Biochemist: The target is a four helix bundle protein from Bacteroidota.

Target sequence: MLDRPYTELLVWQRSRALVALMYDLTRAFPREELLGLTNQMRRAAVSVPSNIAEGCGRQHARDTIQFLFVARGSLFELETQCYLAADQ

Starting binder: NKKIRAAIILIEFFQVLVSAELSGDEEGAEFIADAMKDALKKGPGGDAESIKKKLKKLAKKSSSLSRYIESAIDFLSDEETREELKEAVKFLF

Structural biologist: Every structure and binding outcome here is computed, not measured.

Biochemist: The first trial makes Ile8Met, Leu10Val and Val18Leu in the binder's first helix. On the target, Ile8 touches Cys82 and Tyr83, Leu10 grazes Leu21, and Val18 meets Arg72 and Leu75. What happens?

Structural biologist: The predicted effect is neutral, so the parent, our running best, stays. Met8 keeps the same partners, Val10 rests against Leu21, and Leu18 adds Leu68 and Ala71. These sites seem to tolerate modest hydrophobic swaps.

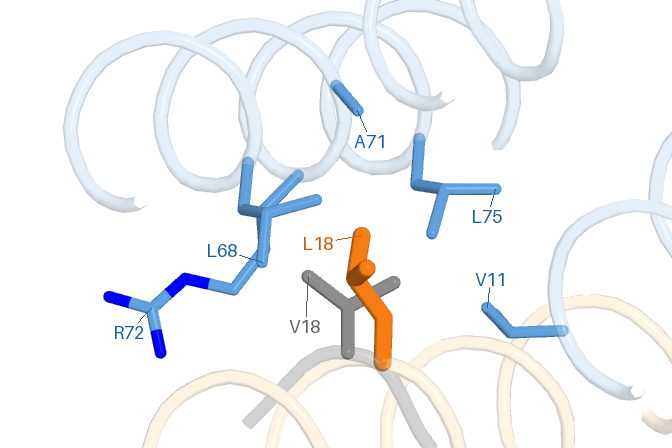
Val18Leu beside target Leu68, Ala71, Arg72 and Leu75, with the old side chain gray, the new orange and target residues blue. Each close-up shows one of several predicted models, with close polar atoms joined by dashes; a bond that most other predictions lack is treated as absent in the text.

Biochemist: What about Ile4Leu, Leu10Ile, Phe14Arg and Glu21Pro? Ile4 contacts target Leu25, Cys82, Ala85 and Ala86; Phe14 covers Arg14, Ser15 and Leu75; Glu21 touches Met1.

Structural biologist: A predicted loss, with no reliable placement of the binder. Arginine beside target Arg14 could be repelled, and proline could disrupt the helix, but neither is tested alone.

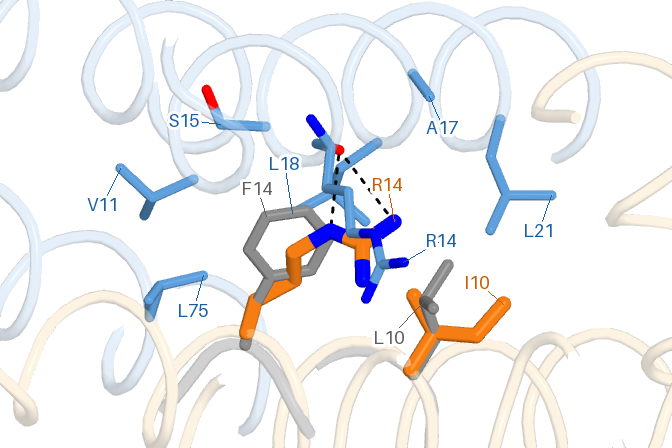
Phe14Arg and Leu10Ile with target Arg14, Ser15, Leu21 and Leu75.

Biochemist: And Gln15Arg with Ser19Asp? Gln15 lies on target Leu75 and Phe76 and hydrogen-bonds to Glu79, while Ser19 hydrogen-bonds to Arg72.

Structural biologist: The prediction hardly moves. Both hydrogen bonds become salt bridges, whose attraction may only repay the cost of stripping water from the charges.

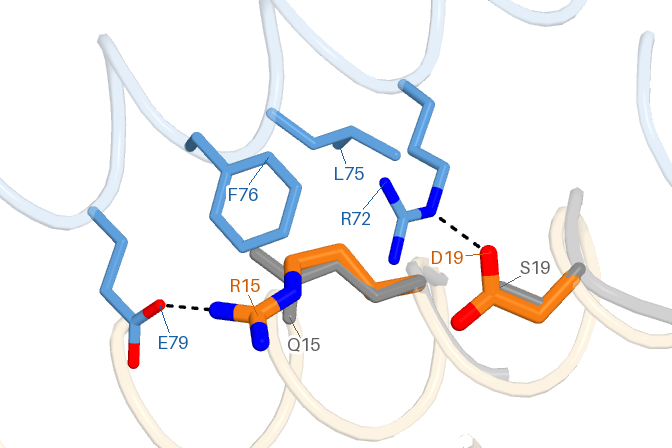
Gln15Arg and Ser19Asp with target Arg72 and Glu79.

Biochemist: Suppose Gln15Ile comes with Leu22Phe, where Leu22 sits against target Ile65, Leu68, Phe69 and Arg72?

Structural biologist: No predicted change. Ile15 trades the Glu79 hydrogen bond for contact with Arg72, and Phe22 loses Ile65. That bond looks dispensable.

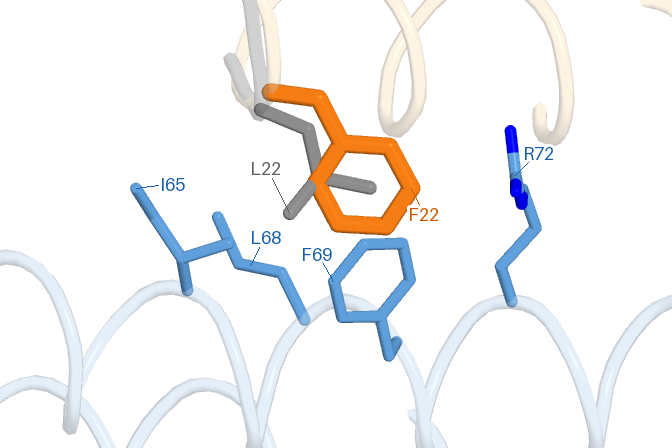
Leu22Phe with target Ile65, Leu68, Phe69 and Arg72.

Biochemist: Now Glu12Lys and Leu92Val. Glu12 abuts target Glu79, and Leu92, in the fifth helix, touches Ala17 and Leu21.

Structural biologist: The predicted effect is positive, and both enter the parent. Lys12 forms a salt bridge with Glu79, while Val92 meets Arg14 and Ala17. Relieving repulsion between like charges is plausible, though the valine could matter too.

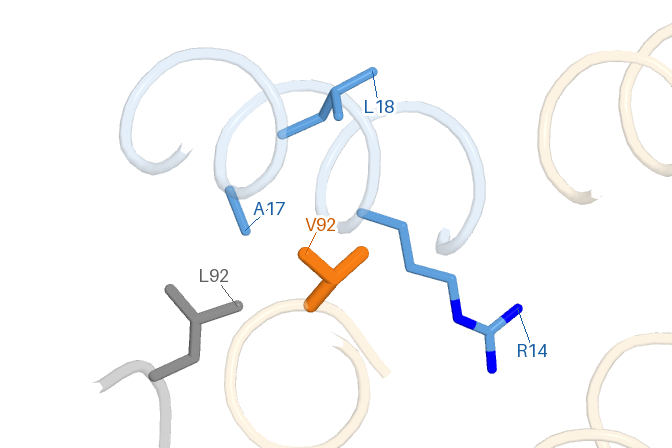
Leu92Val, with the old binder laid onto the new pose, near target Arg14 and Ala17.

Biochemist: Then Lys12Glu, Leu22Ile, Gly43Asp and Phe91Ser? Lys12 and Leu22 have the partners described, Gly43 is in a loop with no lasting target contact, and Phe91 touches target Ala17 and Ala20.

Structural biologist: Predicted binding is about level, so the parent stands. Glu12 again faces Glu79, Ile22 loses Ile65, and neither Asp43 nor Ser91 engages the target. That weakens the case for charge alone explaining the previous gain.

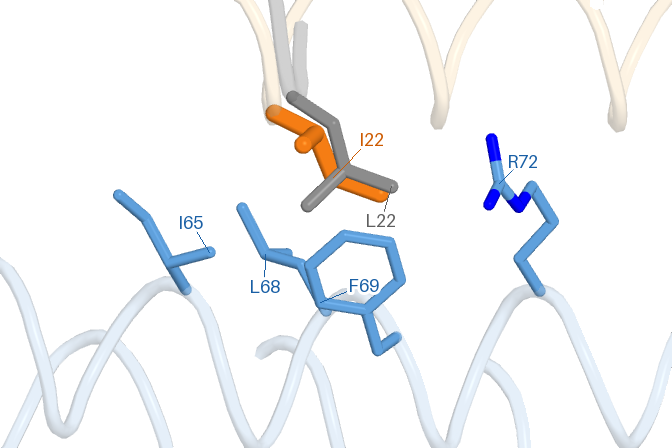
Leu22Ile with target Ile65, Leu68, Phe69 and Arg72.

Biochemist: How about Leu10Val with Glu21Phe? Leu10 brushes target Leu18 and Leu21, and Glu21 now has no regular partner.

Structural biologist: A predicted gain, and both carry forward. Val10 contacts Leu21, and Phe21 gathers Leu2, Leu9, Val11 and Leu68. Covering this hydrophobic patch is the likelier cause, since Leu10Val also appeared in a neutral trial.

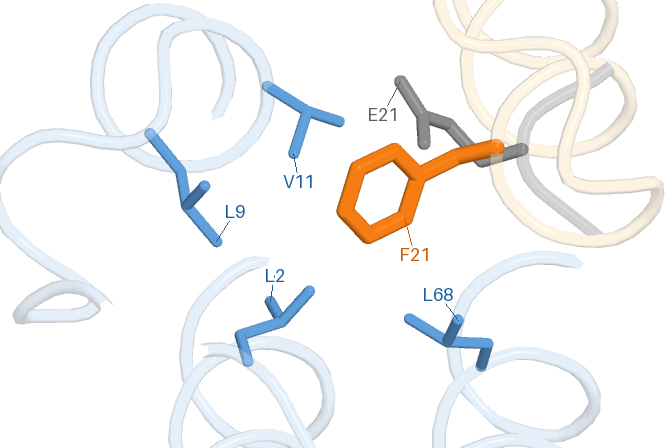
Glu21Phe with target Leu2, Leu9, Val11 and Leu68.

Biochemist: Next, Gln15Ser and Tyr68Trp. Gln15 also hydrogen-bonds to the backbone of target Leu75 here; Tyr68, in the fourth helix, hydrogen-bonds to Arg72 and touches Phe76.

Structural biologist: Neither a predicted gain nor a loss. Ser15 only skims the surface and Trp68 has no steady contact. A new salt bridge from binder Glu30 to target Arg14 may compensate.

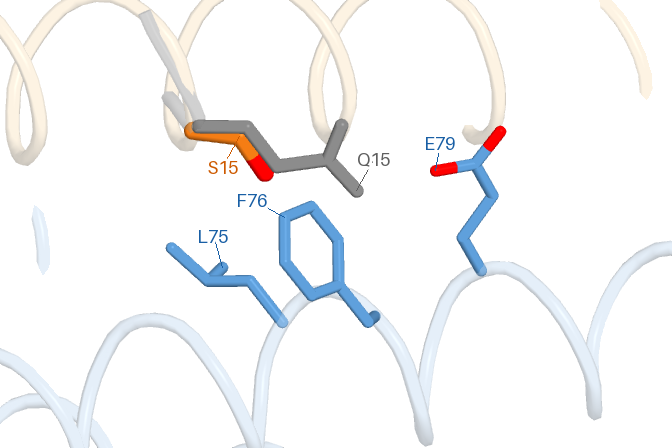
Gln15Ser with target Leu75, Phe76 and Glu79.

Biochemist: Take Ile4Val, Ala7Ser, Phe14Thr and Ser19Pro. Ala7 grazes target Met22 and Leu25, Phe14 now also covers Leu18, and the others keep their original partners.

Structural biologist: The predicted effect is strongly negative. Val4 loses Ala85, Ser7 makes only glancing contacts, Thr14 retains just Leu75, and Pro19 drops the Arg72 hydrogen bond. Losing the ring and putting proline in a helix are both suspects.

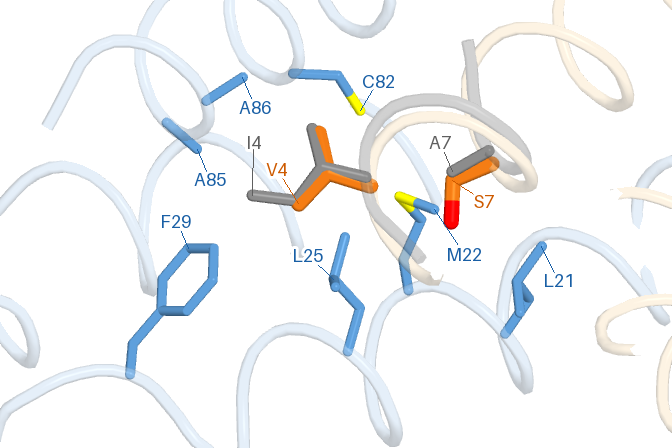
Ile4Val and Ala7Ser with target Met22, Leu25, Cys82, Ala85 and Ala86.

Biochemist: And Gln15Ile, Ala29Val, Ile51Ala and Ala72Leu? Of these, only Gln15 consistently touches the target, at Leu75, Phe76 and Glu79.

Structural biologist: All four join the parent on a predicted gain. Ile15 lies on Leu75 and Phe76, Val29 brushes Leu10, and Ala51 and Leu72 stay off the interface. Isoleucine suits those nonpolar neighbours, but Gln15Ile was in a neutral trial earlier, so the contacts leave this unexplained.

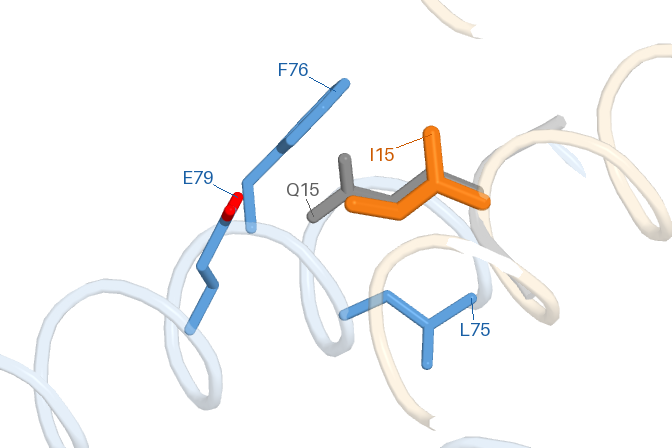
Gln15Ile with target Leu75, Phe76 and Glu79.

Biochemist: What of Ile8Lys, Ile15Met and Leu17Thr? Ile8 rests on target Cys82 and Tyr83, Ile15 on Leu75 and Phe76, and Leu17 on Val11.

Structural biologist: A large predicted loss. All keep their partners, and Met15 adds Glu79, but binder Ile11 and Val92 lose target Met22 and Leu21, respectively. Charged lysine and polar threonine probably suit these nonpolar surfaces poorly.

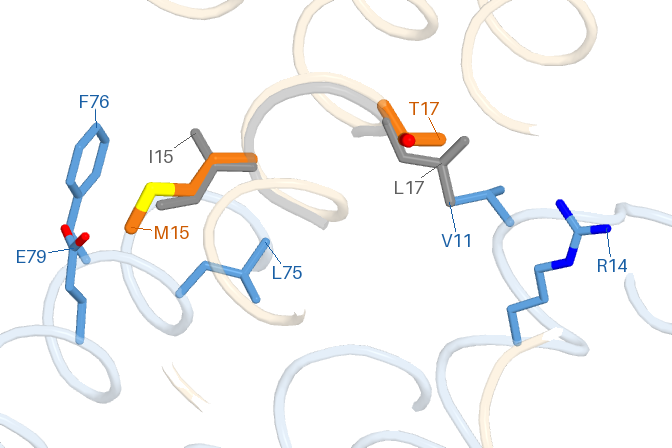
Ile15Met and Leu17Thr with target Val11, Leu75, Phe76 and Glu79.

Biochemist: Consider Ile11Lys with Phe14Leu. Ile11 contacts target Met22, Leu75, Leu78 and Glu79, and Phe14 spans Arg14, Ser15, Leu18 and Leu75.

Structural biologist: Here too the predicted effect is sharply negative. Lys11 forms a salt bridge with Glu79 but leaves Met22 and Leu78. Leu14 keeps its partners, while binder Val18 loses Arg72 and Leu75. The ion pair probably cannot replace the lost packing.

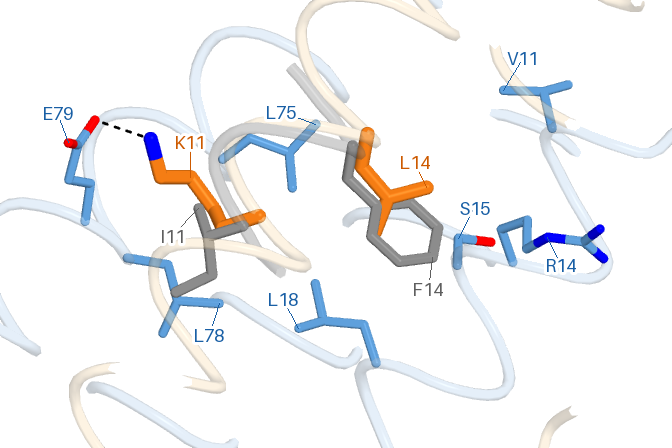
Phe14Leu and Ile11Lys with target Arg14, Leu18, Leu75, Leu78 and Glu79.

Biochemist: And Ile4Phe with Val18Asp? Ile4 still occupies the target patch around Leu25 and Cys82, and Val18 meets Arg72 and Leu75.

Structural biologist: That gives a predicted loss. Phe4 exchanges Cys82 for Phe29, and Asp18 only grazes its neighbours, with no salt bridge to Arg72. A carboxylate in these mostly hydrophobic surroundings may be costly, as may the bulkier ring.

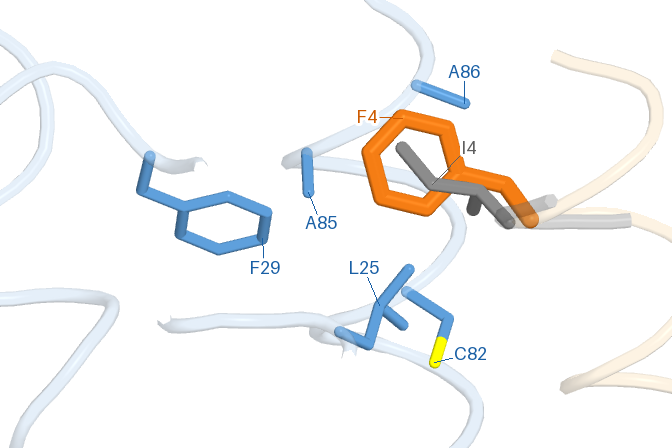
Ile4Phe with target Leu25, Phe29, Cys82, Ala85 and Ala86.

Biochemist: What about Phe21Ile and Leu22Ile? Phe21 covers target Leu2, Leu9, Val11 and Leu68; Leu22 covers Ile65, Leu68, Phe69 and Arg72.

Structural biologist: The prediction is essentially unchanged. Ile21 keeps only Val11, and Ile22 loses Ile65. Perhaps being hydrophobic matters more at position 21 than having a ring.

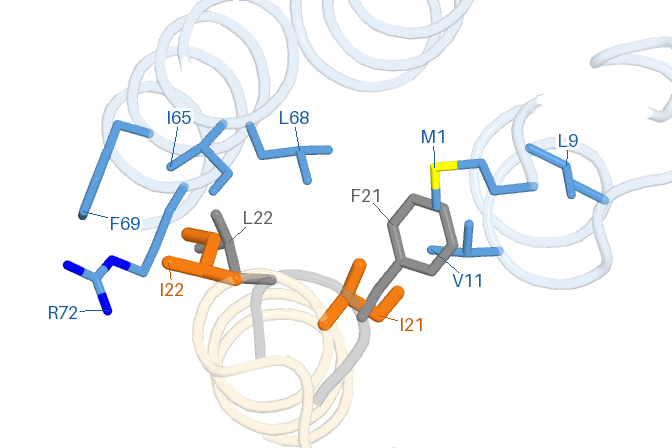
Phe21Ile and Leu22Ile with target Leu9, Val11, Ile65, Leu68 and Phe69.

Biochemist: Now Val10Met and Phe14Trp, where Val10 touches target Leu21 and Phe14 lies between Arg14, Ser15, Leu18 and Leu75?

Structural biologist: The predicted effect is negative. Both keep their partners, so the contacts say little, though the larger side chains might fit less comfortably.

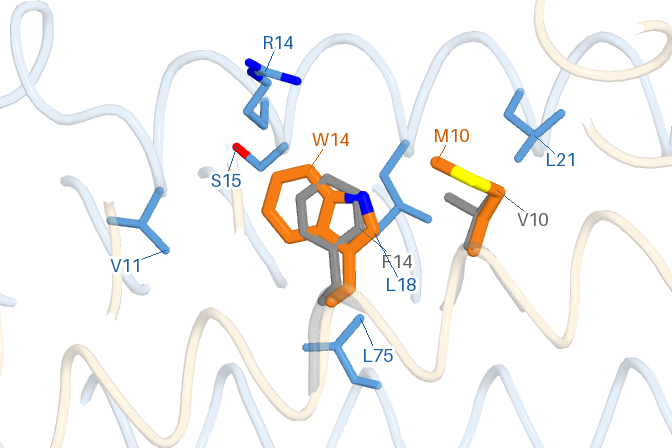
Phe14Trp and Val10Met with target Arg14, Leu18, Leu21 and Leu75.

Biochemist: Then Tyr68Gln and Phe93Tyr? Tyr68 leans on target Phe76, and the terminal Phe93 on Arg14.

Structural biologist: A loss is predicted. Tyr93 adds a hydrogen bond to Arg14, but Gln68 disengages and binder Val92 leaves Leu21. Lost packing may be responsible, although Trp68 also disengaged in a neutral trial.

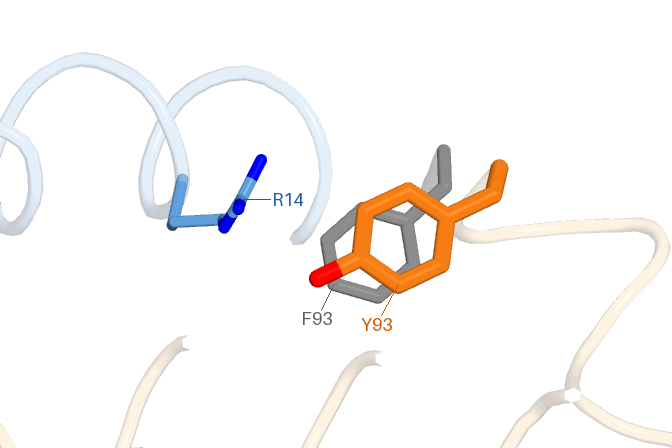
Phe93Tyr with target Arg14.

Biochemist: How do Ile11Thr, Ser62Asn and Phe91Asn fare? Ile11 has its four target partners, the loop residue Ser62 has none, and Phe91 now touches Leu21.

Structural biologist: They bring a predicted gain and enter the parent. Thr11 keeps Leu75, Leu78 and Glu79, Asn62 stays free, and Asn91 makes a backbone hydrogen bond with Arg14. Binder Ala7 takes over Met22, and Tyr68 hydrogen-bonds to Glu79 as Lys12's salt bridge disappears. A small resettling of the interface may explain it, with no single mutation isolated.

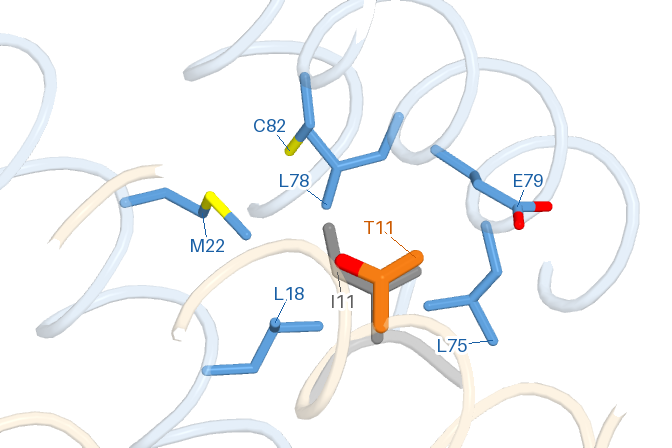
Ile11Thr with target Met22, Leu75, Leu78 and Glu79.

Biochemist: And Ile15Leu, Leu22Met and Tyr68Phe? Ile15 touches target Leu75, Phe76 and Glu79; Leu22 has its usual partners; Tyr68 contacts Phe76 and hydrogen-bonds to Glu79.

Structural biologist: The predicted loss is large. Met22 keeps its contacts, but Leu15 and Phe68 both leave Glu79, and binder Thr11 loses Leu78. Lys12 regains its salt bridge, yet the missing tyrosine hydroxyl and altered packing may outweigh it.

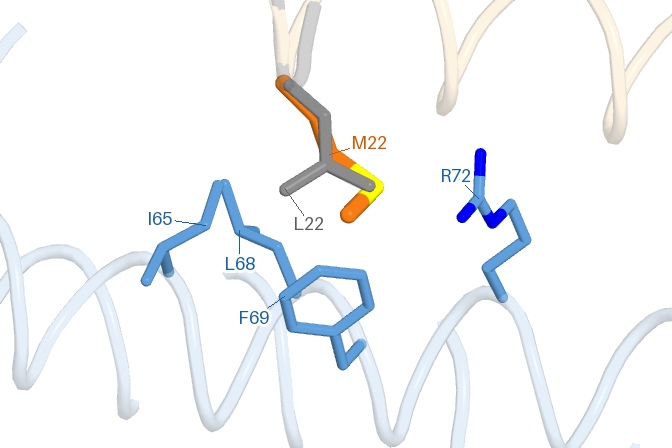
Leu22Met with target Ile65, Leu68, Phe69 and Arg72.

Biochemist: Which design is best overall?

Structural biologist: The parent that gained Ile11Thr, Ser62Asn and Phe91Asn. It also carries Leu10Val, Glu12Lys, Gln15Ile, Glu21Phe, Ala29Val, Ile51Ala, Ala72Leu and Leu92Val. Its predicted gain over the start is large, and its modelled interface is confident.

Final binder: NKKIRAAIIVTKFFIVLVSAFLSGDEEGVEFIADAMKDALKKGPGGDAESAKKKLKKLAKKNSSLSRYIESLIDFLSDEETREELKEAVKNVF

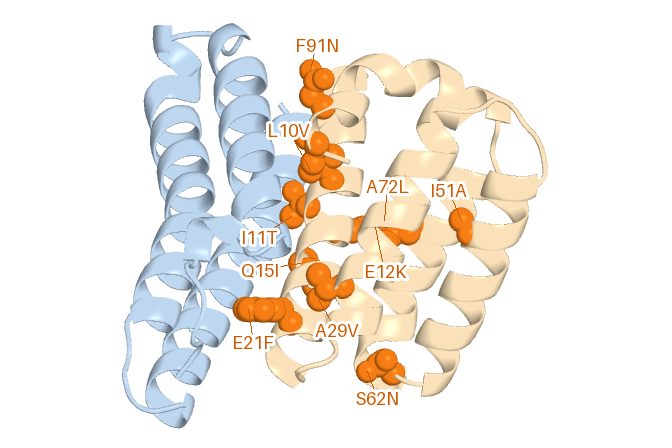
The final complex, with the target pale blue, the binder pale orange and side chains that differ from the start as orange spheres.

Biochemist: So what does this target want from a binder?

Structural biologist: The predictions favor a largely hydrophobic face on the first helix. Binder Ile4 and Ile8 cover the target from Leu25 to Tyr83 and Ala86; Phe14, Ile15 and Val18 surround Leu75; and nonpolar residues at 17, 21 and 22 cover Val11, Leu68 and Phe69. Position 14 looks least forgiving, since every trial replacing phenylalanine loses, though always alongside other mutations. Position 11 accepts a compact, uncharged side chain, and 15 tolerates several kinds.

Around that face, the favored design has valines at 10 and 92 against target Leu21, and hydrogen bonds from Ser19 to Arg72, Tyr68 to Glu79, and positions 91 and 92 to Arg14. The predictions argue against proline in the first helix and charges at binder positions 8, 11, 14 or 18, and an added salt bridge is no dependable substitute for packing.